Target sequence: MEPVWIQEAKQLAEKIRPILNALRSHILAGPFQKPVTVDEAPDYYDIIVFPIDLSTMWERLKSNYYVTKSLFIADMMRMFHNCRTYNQQDSYLYRSANTLERYFINKMKEADLWP

Starting antibody Fv, heavy-chain and light-chain variable domains: VH: QVQLVQSGAEVKKPGSSVKVSCKASGGTSDIYLISWVRQAPGQGLEWMGWILIGEGATNYAQKFQGRVIITADESSNTAYMELNSLKSEDTAVYYCAKYEKEYDEDEDRYFYIHAAIWGQGTMVTVSS VL: DIVLTQTPLSLPVSLGDQASISCRSSQSLLDSDGNTDLHWYLQKPGQSPKLLIYKVSNRFSGVPDRFSGSGSGTDFTLKISRVEAEDLGVYFCSQTRYNLITTFGAGTKLELK

Computed backbone of the complex, before any changes:
Amino acid sequence: MEPVWIQEAKQLAEKIRPILNALRSHILAGPFQKPVTVDEAPDYYDIIVFPIDLSTMWERLKSNYYVTKSLFIADMMRMFHNCRTYNQQDSYLYRSANTLERYFINKMKEADLWP
Amino acid sequence: QVQLVQSGAEVKKPGSSVKVSCKASGGTSDIYLISWVRQAPGQGLEWMGWILIGEGATNYAQKFQGRVIITADESSNTAYMELNSLKSEDTAVYYCAKYEKEYDEDEDRYFYIHAAIWGQGTMVTVSS
Amino acid sequence: DIVLTQTPLSLPVSLGDQASISCRSSQSLLDSDGNTDLHWYLQKPGQSPKLLIYKVSNRFSGVPDRFSGSGSGTDFTLKISRVEAEDLGVYFCSQTRYNLITTFGAGTKLELK
Repeated sequence: MEPVWIQEAKQLAEKIRPILNALRSHILAGPFQKPVTVDEAPDYYDIIVFPIDLSTMWERLKSNYYVTKSLFIADMMRMFHNCRTYNQQDSYLYRSANTLERYFINKMKEADLWP
Repeated sequence: QVQLVQSGAEVKKPGSSVKVSCKASGGTSDIYLISWVRQAPGQGLEWMGWILIGEGATNYAQKFQGRVIITADESSNTAYMELNSLKSEDTAVYYCAKYEKEYDEDEDRYFYIHAAIWGQGTMVTVSS
Repeated sequence: DIVLTQTPLSLPVSLGDQASISCRSSQSLLDSDGNTDLHWYLQKPGQSPKLLIYKVSNRFSGVPDRFSGSGSGTDFTLKISRVEAEDLGVYFCSQTRYNLITTFGAGTKLELK
């Protein structure tokens, strides 16, 4: 019989999984799917100290890293913050981050996970 | 099966505006993308912009920035493209197109294929 | 802005010929996932465009196997192994590399000699 805290983490993962999949499947999610490569942005890791992407979050979910909703929210919000830090305010990537963030928050609210 | 039905042909004077509708029927999801593309007589295809219905996000081609407004009515599954300050060179057939998505079993997610479903086109003629 | 240059602009053929249409991009269309967002459409006279090939080489549902797409990076080719009458029309390449912000090539008219 598993400890209660393991059962609760598994229940949370079942709620997070469809939300993370909704983000991974979003039409604007392309730039966020994988870690940014040096070829794409040679100075990226000079500016972004704590990178994160949707594929890394997916692996974290599968490895039961998200034992609280706060860990999941922190990773997702950091992804959008990193994008807005690296890209100019009037760029399509900056606007994509804003749209995806709004989408994410709405999905979290629908699941009673926000804030 | 999804179908896109556009509003009828229009004749407009220079300096006026036109608003073309594109109604999706046949079981759309709550979030989907409608792209607008025009074609002047005897010419190629020219992308104008898209709207992400359900989210309201838009992107416009730079050529049309400031003259085109793409909107949607989610309750009726209808997208609209409004083009302002019309000129004779805006005479064209205006198409809407919907993006389709497919499930990727290896990535356990959906991805979008390009515009697989097109409306019938709307002829807009701009003449004095 | 990503510019797509198609060659030739007009391709006269006889029925049964092989046909080859080139599309060249001003910058690489390869994304970080290894996908390449280059697509091909056919527009027959009086009709809306129809999707033929998506992501370089994938035939859309119902497209005959005489159509094939190839290429990588900036150089792409559509081939028709045996041209039939229903293949006549204008072929466009298109790219959607950055979140479906789209450009089209100028088109290649496939027509009888």

The target was a bromodomain-containing protein from Digenea. The site covered target residues from Asn21 to Lys34, including a His26–Ile27–Leu28 loop, and helical residues from Tyr92 to Tyr103. Numbering runs sequentially along each chain, not by an antibody scheme. All structures and binding changes were computational predictions rather than observations. Each mutant was compared with the parent sequence, the best design up to that point.

## Heavy-chain Y99S

Tyr99, in heavy-chain CDR3, only grazed target Ile27. With Y99S, the antibody was predicted to grip the target far better, and this mutant became the parent sequence. Serine also made little contact, but heavy-chain His114 now packed against Ile27. Removing the ring may have let neighboring side chains settle around that residue.

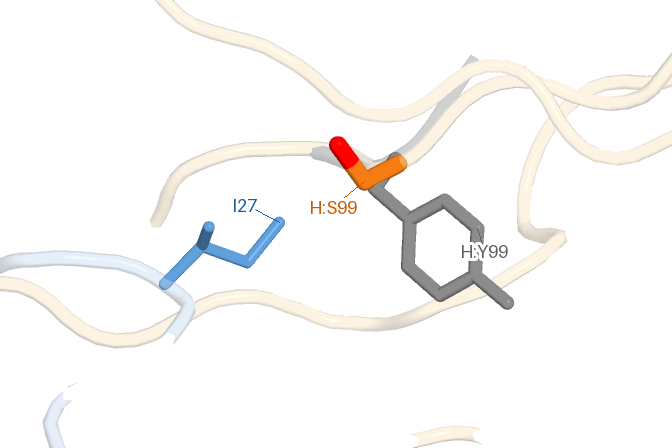
Heavy-chain Y99S near target Ile27, with the old side chain gray, the new one orange and the target blue. The close-ups each come from a single predicted structure, whose polar contacts are dashed; the description keeps to bonds found in a majority of the models.

## Heavy-chain R109G

Arg109, in CDR3, lay against target Arg24 and Gln33, despite sharing the charge of Arg24. In the R109G mutant, predicted recognition was far poorer. Glycine made no steady contact, and hydrogen bonds from heavy-chain Asp108 and Glu55 to target Arg24 and His26, respectively, disappeared. Lost packing and a more flexible loop probably outweighed any relief from repulsion.

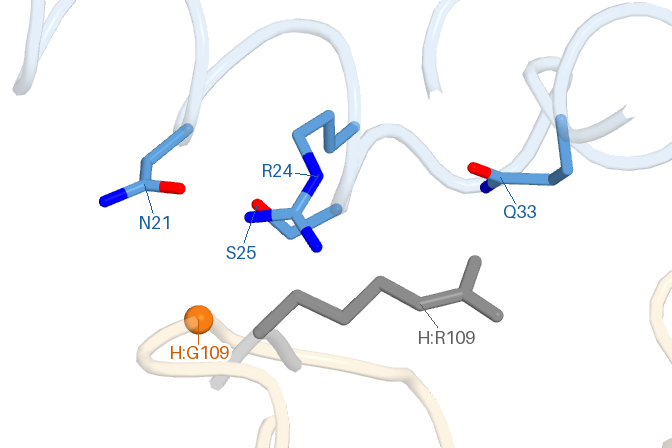
Heavy-chain R109G with target Asn21, Arg24, Ser25 and Gln33.

## Heavy-chain Y112N

Tyr112, in CDR3, packed against target Ile27. The model suggested that Y112N tightened binding, and the substitution was carried forward. Asparagine kept the Ile27 contact and hydrogen-bonded to the backbone of target Ser25, as did heavy-chain Lys101. A smaller polar side chain appeared to suit this accessible stretch of backbone.

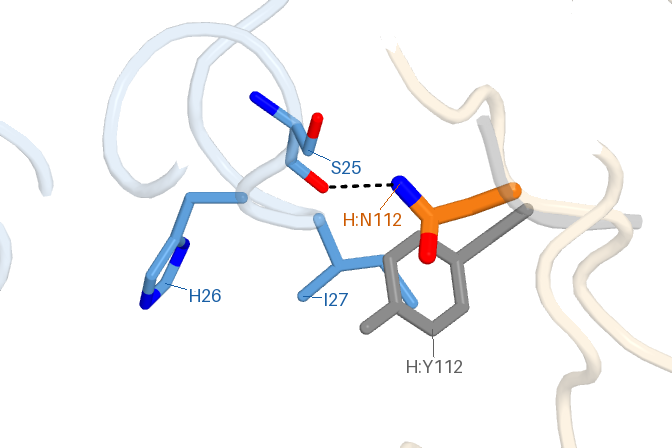
Heavy-chain Y112N with target Ser25, His26 and Ile27.

## Heavy-chain I31K and S99F

Ile31, in CDR1, rested on target Tyr103, while Ser99 in CDR3 only brushed target Ile27. Predicted binding fell sharply with I31K and S99F. Lysine still met Tyr103 and phenylalanine packed on Ile27, but heavy-chain Lys101 and Asn112 lost their hydrogen bonds to target Ser25. Crowding by a ring at position 99 would fit the earlier tyrosine result, although the lysine could also have contributed.

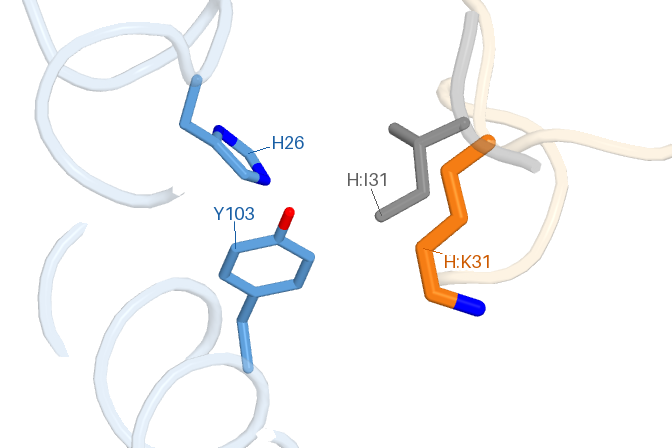
Heavy-chain I31K with target His26 and Tyr103.

## Heavy-chain F111Y and light-chain N99D

Heavy-chain Phe111 had no steady target contact, and light-chain Asn99 packed on target Tyr92; both lay in CDR3 loops. With F111Y and N99D, the modeled antibody held the target better, and both entered the parent sequence. Tyr111 still made no steady contact and Asp99 still met Tyr92. The contacts therefore did not explain the gain, and neither substitution could be credited alone.

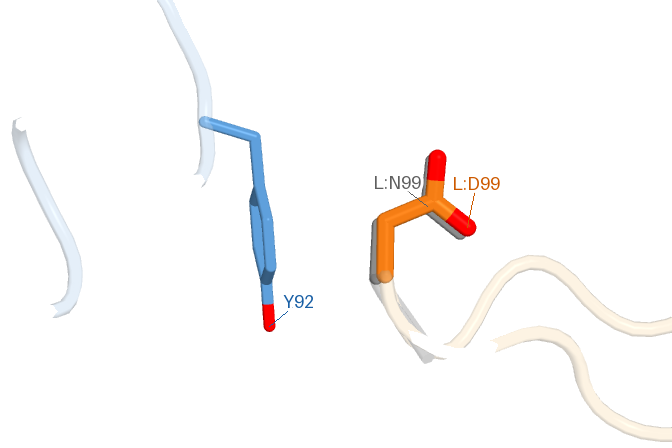
Light-chain N99D beside target Tyr92.

## Heavy-chain W50Y

Trp50, in CDR2, packed against target Tyr92. In the W50Y mutant, predicted recognition was essentially unchanged, so the parent sequence stood. The smaller ring scarcely reached Tyr92, suggesting that close packing here was dispensable.

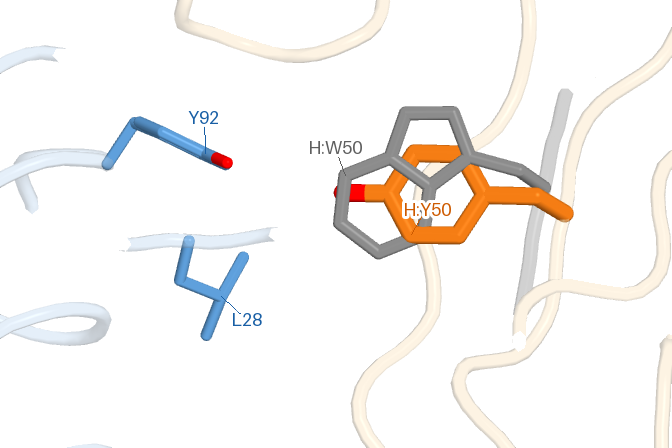
Heavy-chain W50Y with target Leu28 and Tyr92.

## Light-chain D33K and Y98F

Asp33, in CDR1, touched target Gly30 and Gln33, while Tyr98 in CDR3 covered target Pro31, Tyr92 and Leu93. The model indicated that D33K with Y98F left binding about the same, and neither was kept. Phenylalanine preserved the ring's contacts. Lysine packed on target Pro31 and Lys34, hydrogen-bonded to the Lys34 backbone and formed a salt bridge with target Glu40. Such polar pairings may gain little when water competes for them.

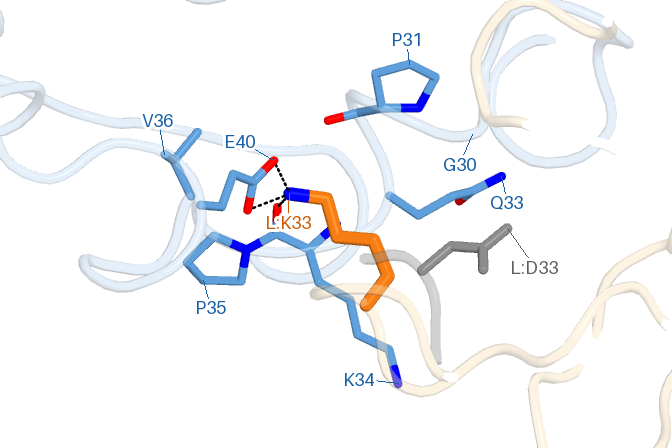
Light-chain D33K with target Gly30, Pro31, Gln33, Lys34 and Glu40.

## Heavy-chain D108P and light-chain L100I

In the CDR3 loops, heavy-chain Asp108 made a backbone hydrogen bond with target Arg24 and touched target Trp58, while light-chain Leu100 skimmed target Ile27, Leu28 and Tyr92. Predicted binding dropped steeply with D108P and L100I. The pose shifted, and although proline packed on Arg24, heavy-chain residues 107 and 108 lost their hydrogen bonds to it. Isoleucine remained as marginal as leucine. Proline, which restricts the backbone and lacks an amide hydrogen, was the likelier cause but was not tested alone.

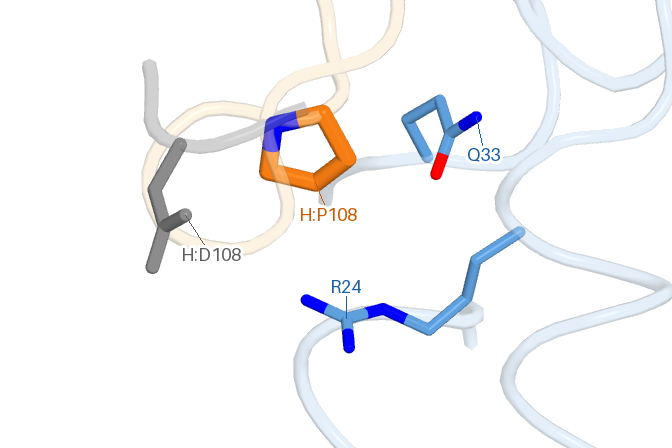
Heavy-chain D108P with target Arg24 and Gln33, the old binder superimposed on the new pose.

## Heavy-chain N112H

Asn112 hydrogen-bonded to the target Ser25 backbone and packed on target Ile27. With N112H, the predicted grip was about the same, and asparagine was retained. Histidine reproduced both interactions, although heavy-chain Lys101 lost its bond to Ser25. Either polar side chain seemed able to fill this role.

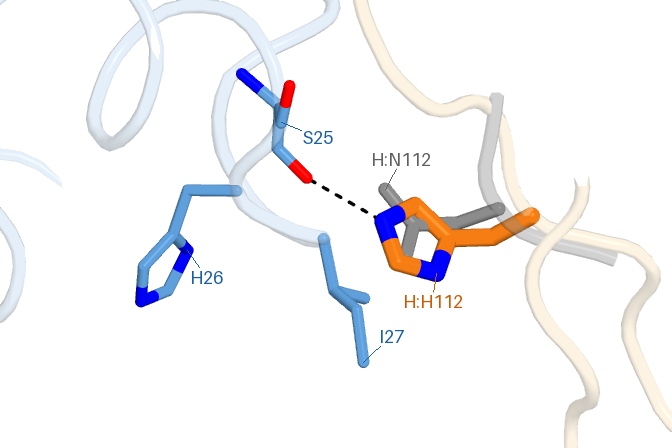
Heavy-chain N112H with target Ser25, His26 and Ile27.

## Heavy-chain K101R

Lys101, in CDR3, hydrogen-bonded to the backbone of target Ser25. Predicted recognition remained intact in the K101R mutant, which was not adopted. Arginine hardly reached Ser25, while heavy-chain Tyr110 gained packing there. As with N112H, the lysine's bond appeared expendable.

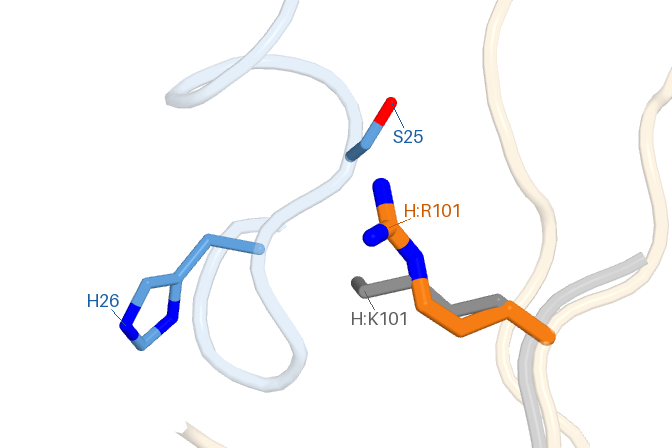
Heavy-chain K101R with target Ser25 and His26.

## Heavy-chain R109Y and N112V

Arg109 lay along target Arg24, and Asn112 engaged target Ser25 and Ile27. The model suggested that R109Y with N112V loosened binding. Tyrosine packed on Arg24 without the like charge, and valine retained the Ile27 contact, but its side chain could not hydrogen-bond to Ser25. That missing bond was a plausible cause, though a cost from replacing arginine could not be excluded.

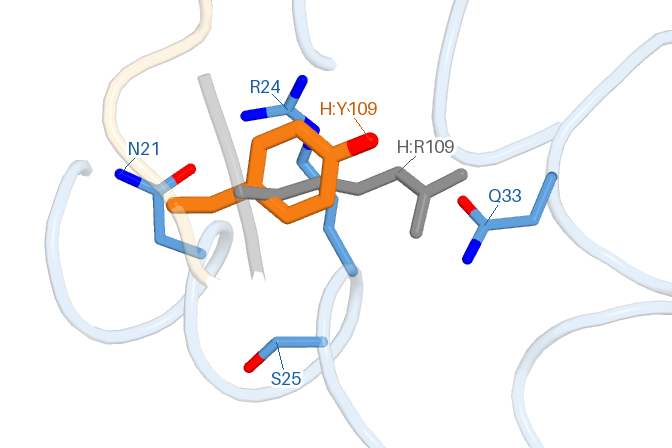
Heavy-chain R109Y with target Asn21, Arg24, Ser25 and Gln33.

## Light-chain Y98M

Tyr98 packed against target Pro31, Tyr92 and Leu93. Predicted binding moved neither up nor down with Y98M, and tyrosine stayed. Methionine packed on target Gly30 and Pro31 instead, suggesting that a flexible nonpolar side chain could serve as well as a ring.

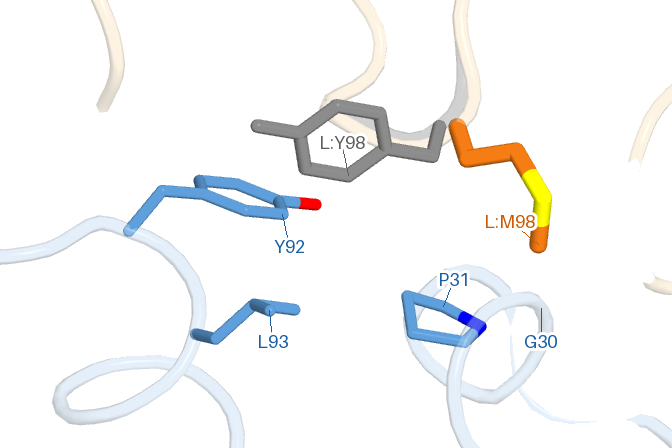
Light-chain Y98M with target Gly30, Pro31, Tyr92 and Leu93.

## Heavy-chain H114Y

His114, in CDR3, made only glancing contact with target Ile27 in this parent sequence. With H114Y, the antibody was expected to hold the target about equally well, so histidine remained. Tyrosine packed on Ile27, and heavy-chain Asn112 gained a hydrogen bond to the target His26 backbone. Ile27 may already have been adequately covered.

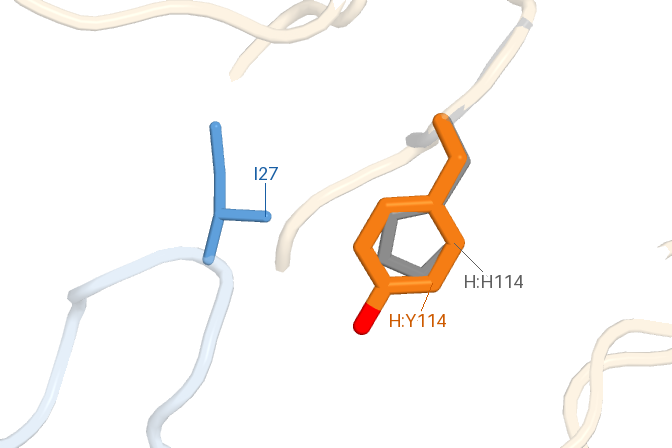
Heavy-chain H114Y beside target Ile27.

## Light-chain D33S

Asp33 rested against target Gly30 and Gln33. The D33S mutant showed similar predicted recognition and was set aside. Serine exchanged those contacts for a backbone hydrogen bond with target Lys34. Together with the lysine mutant, this suggested little preference for charge at this position.

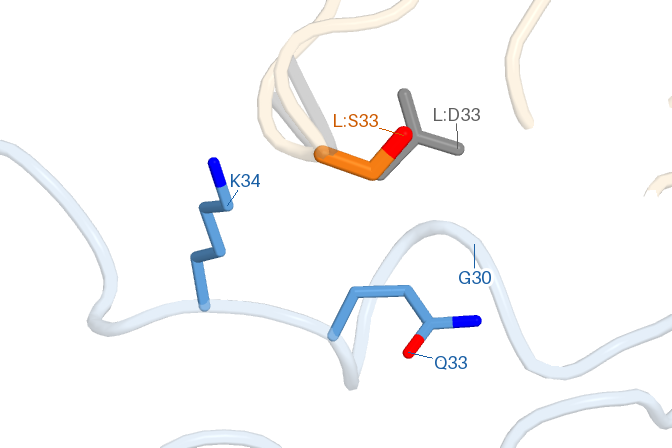
Light-chain D33S with target Gly30, Gln33 and Lys34.

## Heavy-chain L33F

Leu33, in CDR1, packed against target Ile27. In the model, L33F greatly weakened binding. Phenylalanine still touched Ile27, but heavy-chain Asn112 lost its hydrogen bond to target Ser25, and light-chain Tyr98 lost contact with target Pro31. Contacts gained elsewhere did not compensate. The larger ring probably crowded Ile27 and disturbed the surrounding fit.

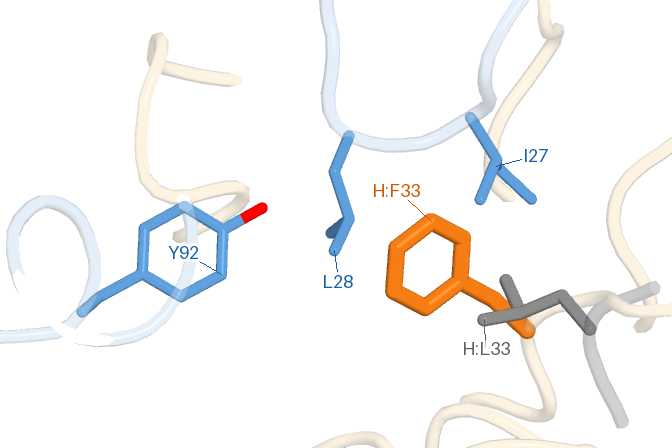
Heavy-chain L33F with target Ile27, Leu28 and Tyr92.

## Heavy-chain I31P and L52N

Ile31 packed on target Tyr103, and Leu52, in CDR2, on target Ile27 and Leu28. Predicted binding stayed level with I31P and L52N, and the parent sequence was retained. Proline kept the Tyr103 contact, while asparagine only skimmed target His26, Ile27, Leu28 and Thr99. A new hydrogen bond from heavy-chain Asn112 to the His26 backbone may have offset the lost nonpolar packing.

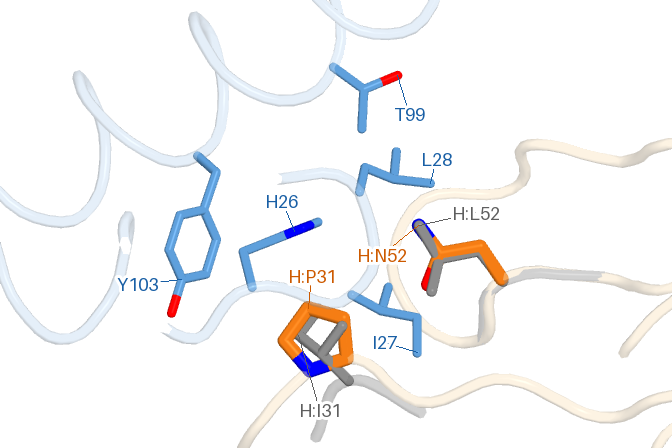
Heavy-chain I31P and L52N with target His26, Ile27, Leu28, Thr99 and Tyr103.

## Final design and preferences of the site

The best design carried heavy-chain Y99S, F111Y and Y112N and light-chain N99D. It was predicted to bind far better than the starting antibody, with a confidently modeled interface.

Final sequence: VH: QVQLVQSGAEVKKPGSSVKVSCKASGGTSDIYLISWVRQAPGQGLEWMGWILIGEGATNYAQKFQGRVIITADESSNTAYMELNSLKSEDTAVYYCAKSEKEYDEDEDRYYNIHAAIWGQGTMVTVSS VL: DIVLTQTPLSLPVSLGDQASISCRSSQSLLDSDGNTDLHWYLQKPGQSPKLLIYKVSNRFSGVPDRFSGSGSGTDFTLKISRVEAEDLGVYFCSQTRYDLITTFGAGTKLELK

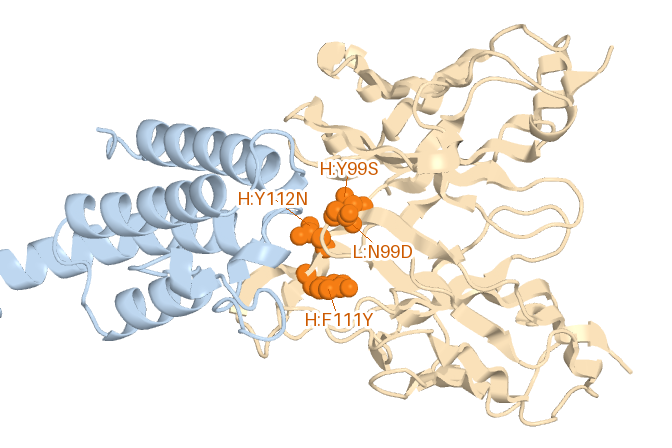
The final complex, with the target pale blue, the antibody pale orange and side chains that differ from the start as orange spheres.

The predictions favored close but uncrowded packing around target Ile27, with leucine at heavy-chain 33 and a small serine at heavy-chain 99. At heavy-chain 112, they favored asparagine or histidine, each able to touch Ile27 while hydrogen-bonding to the target Ser25 backbone. Heavy-chain residues 107–110 anchored target Arg24 and Ser25 through backbone hydrogen bonds and packing, and Arg109 was best retained despite its charge. Heavy-chain Tyr111 and light-chain Asp99 were favored as a pair, for unclear reasons.

Heavy-chain 50, 101 and 114 and light-chain 33 and 98 tolerated the alternatives tested, but added contacts there brought no predicted gain. The predictions argued against aromatic rings at heavy-chain 33 and 99 and glycine at 109. Less certainly, because these were tested only in pairs, they disfavored proline at heavy-chain 108 and valine at 112.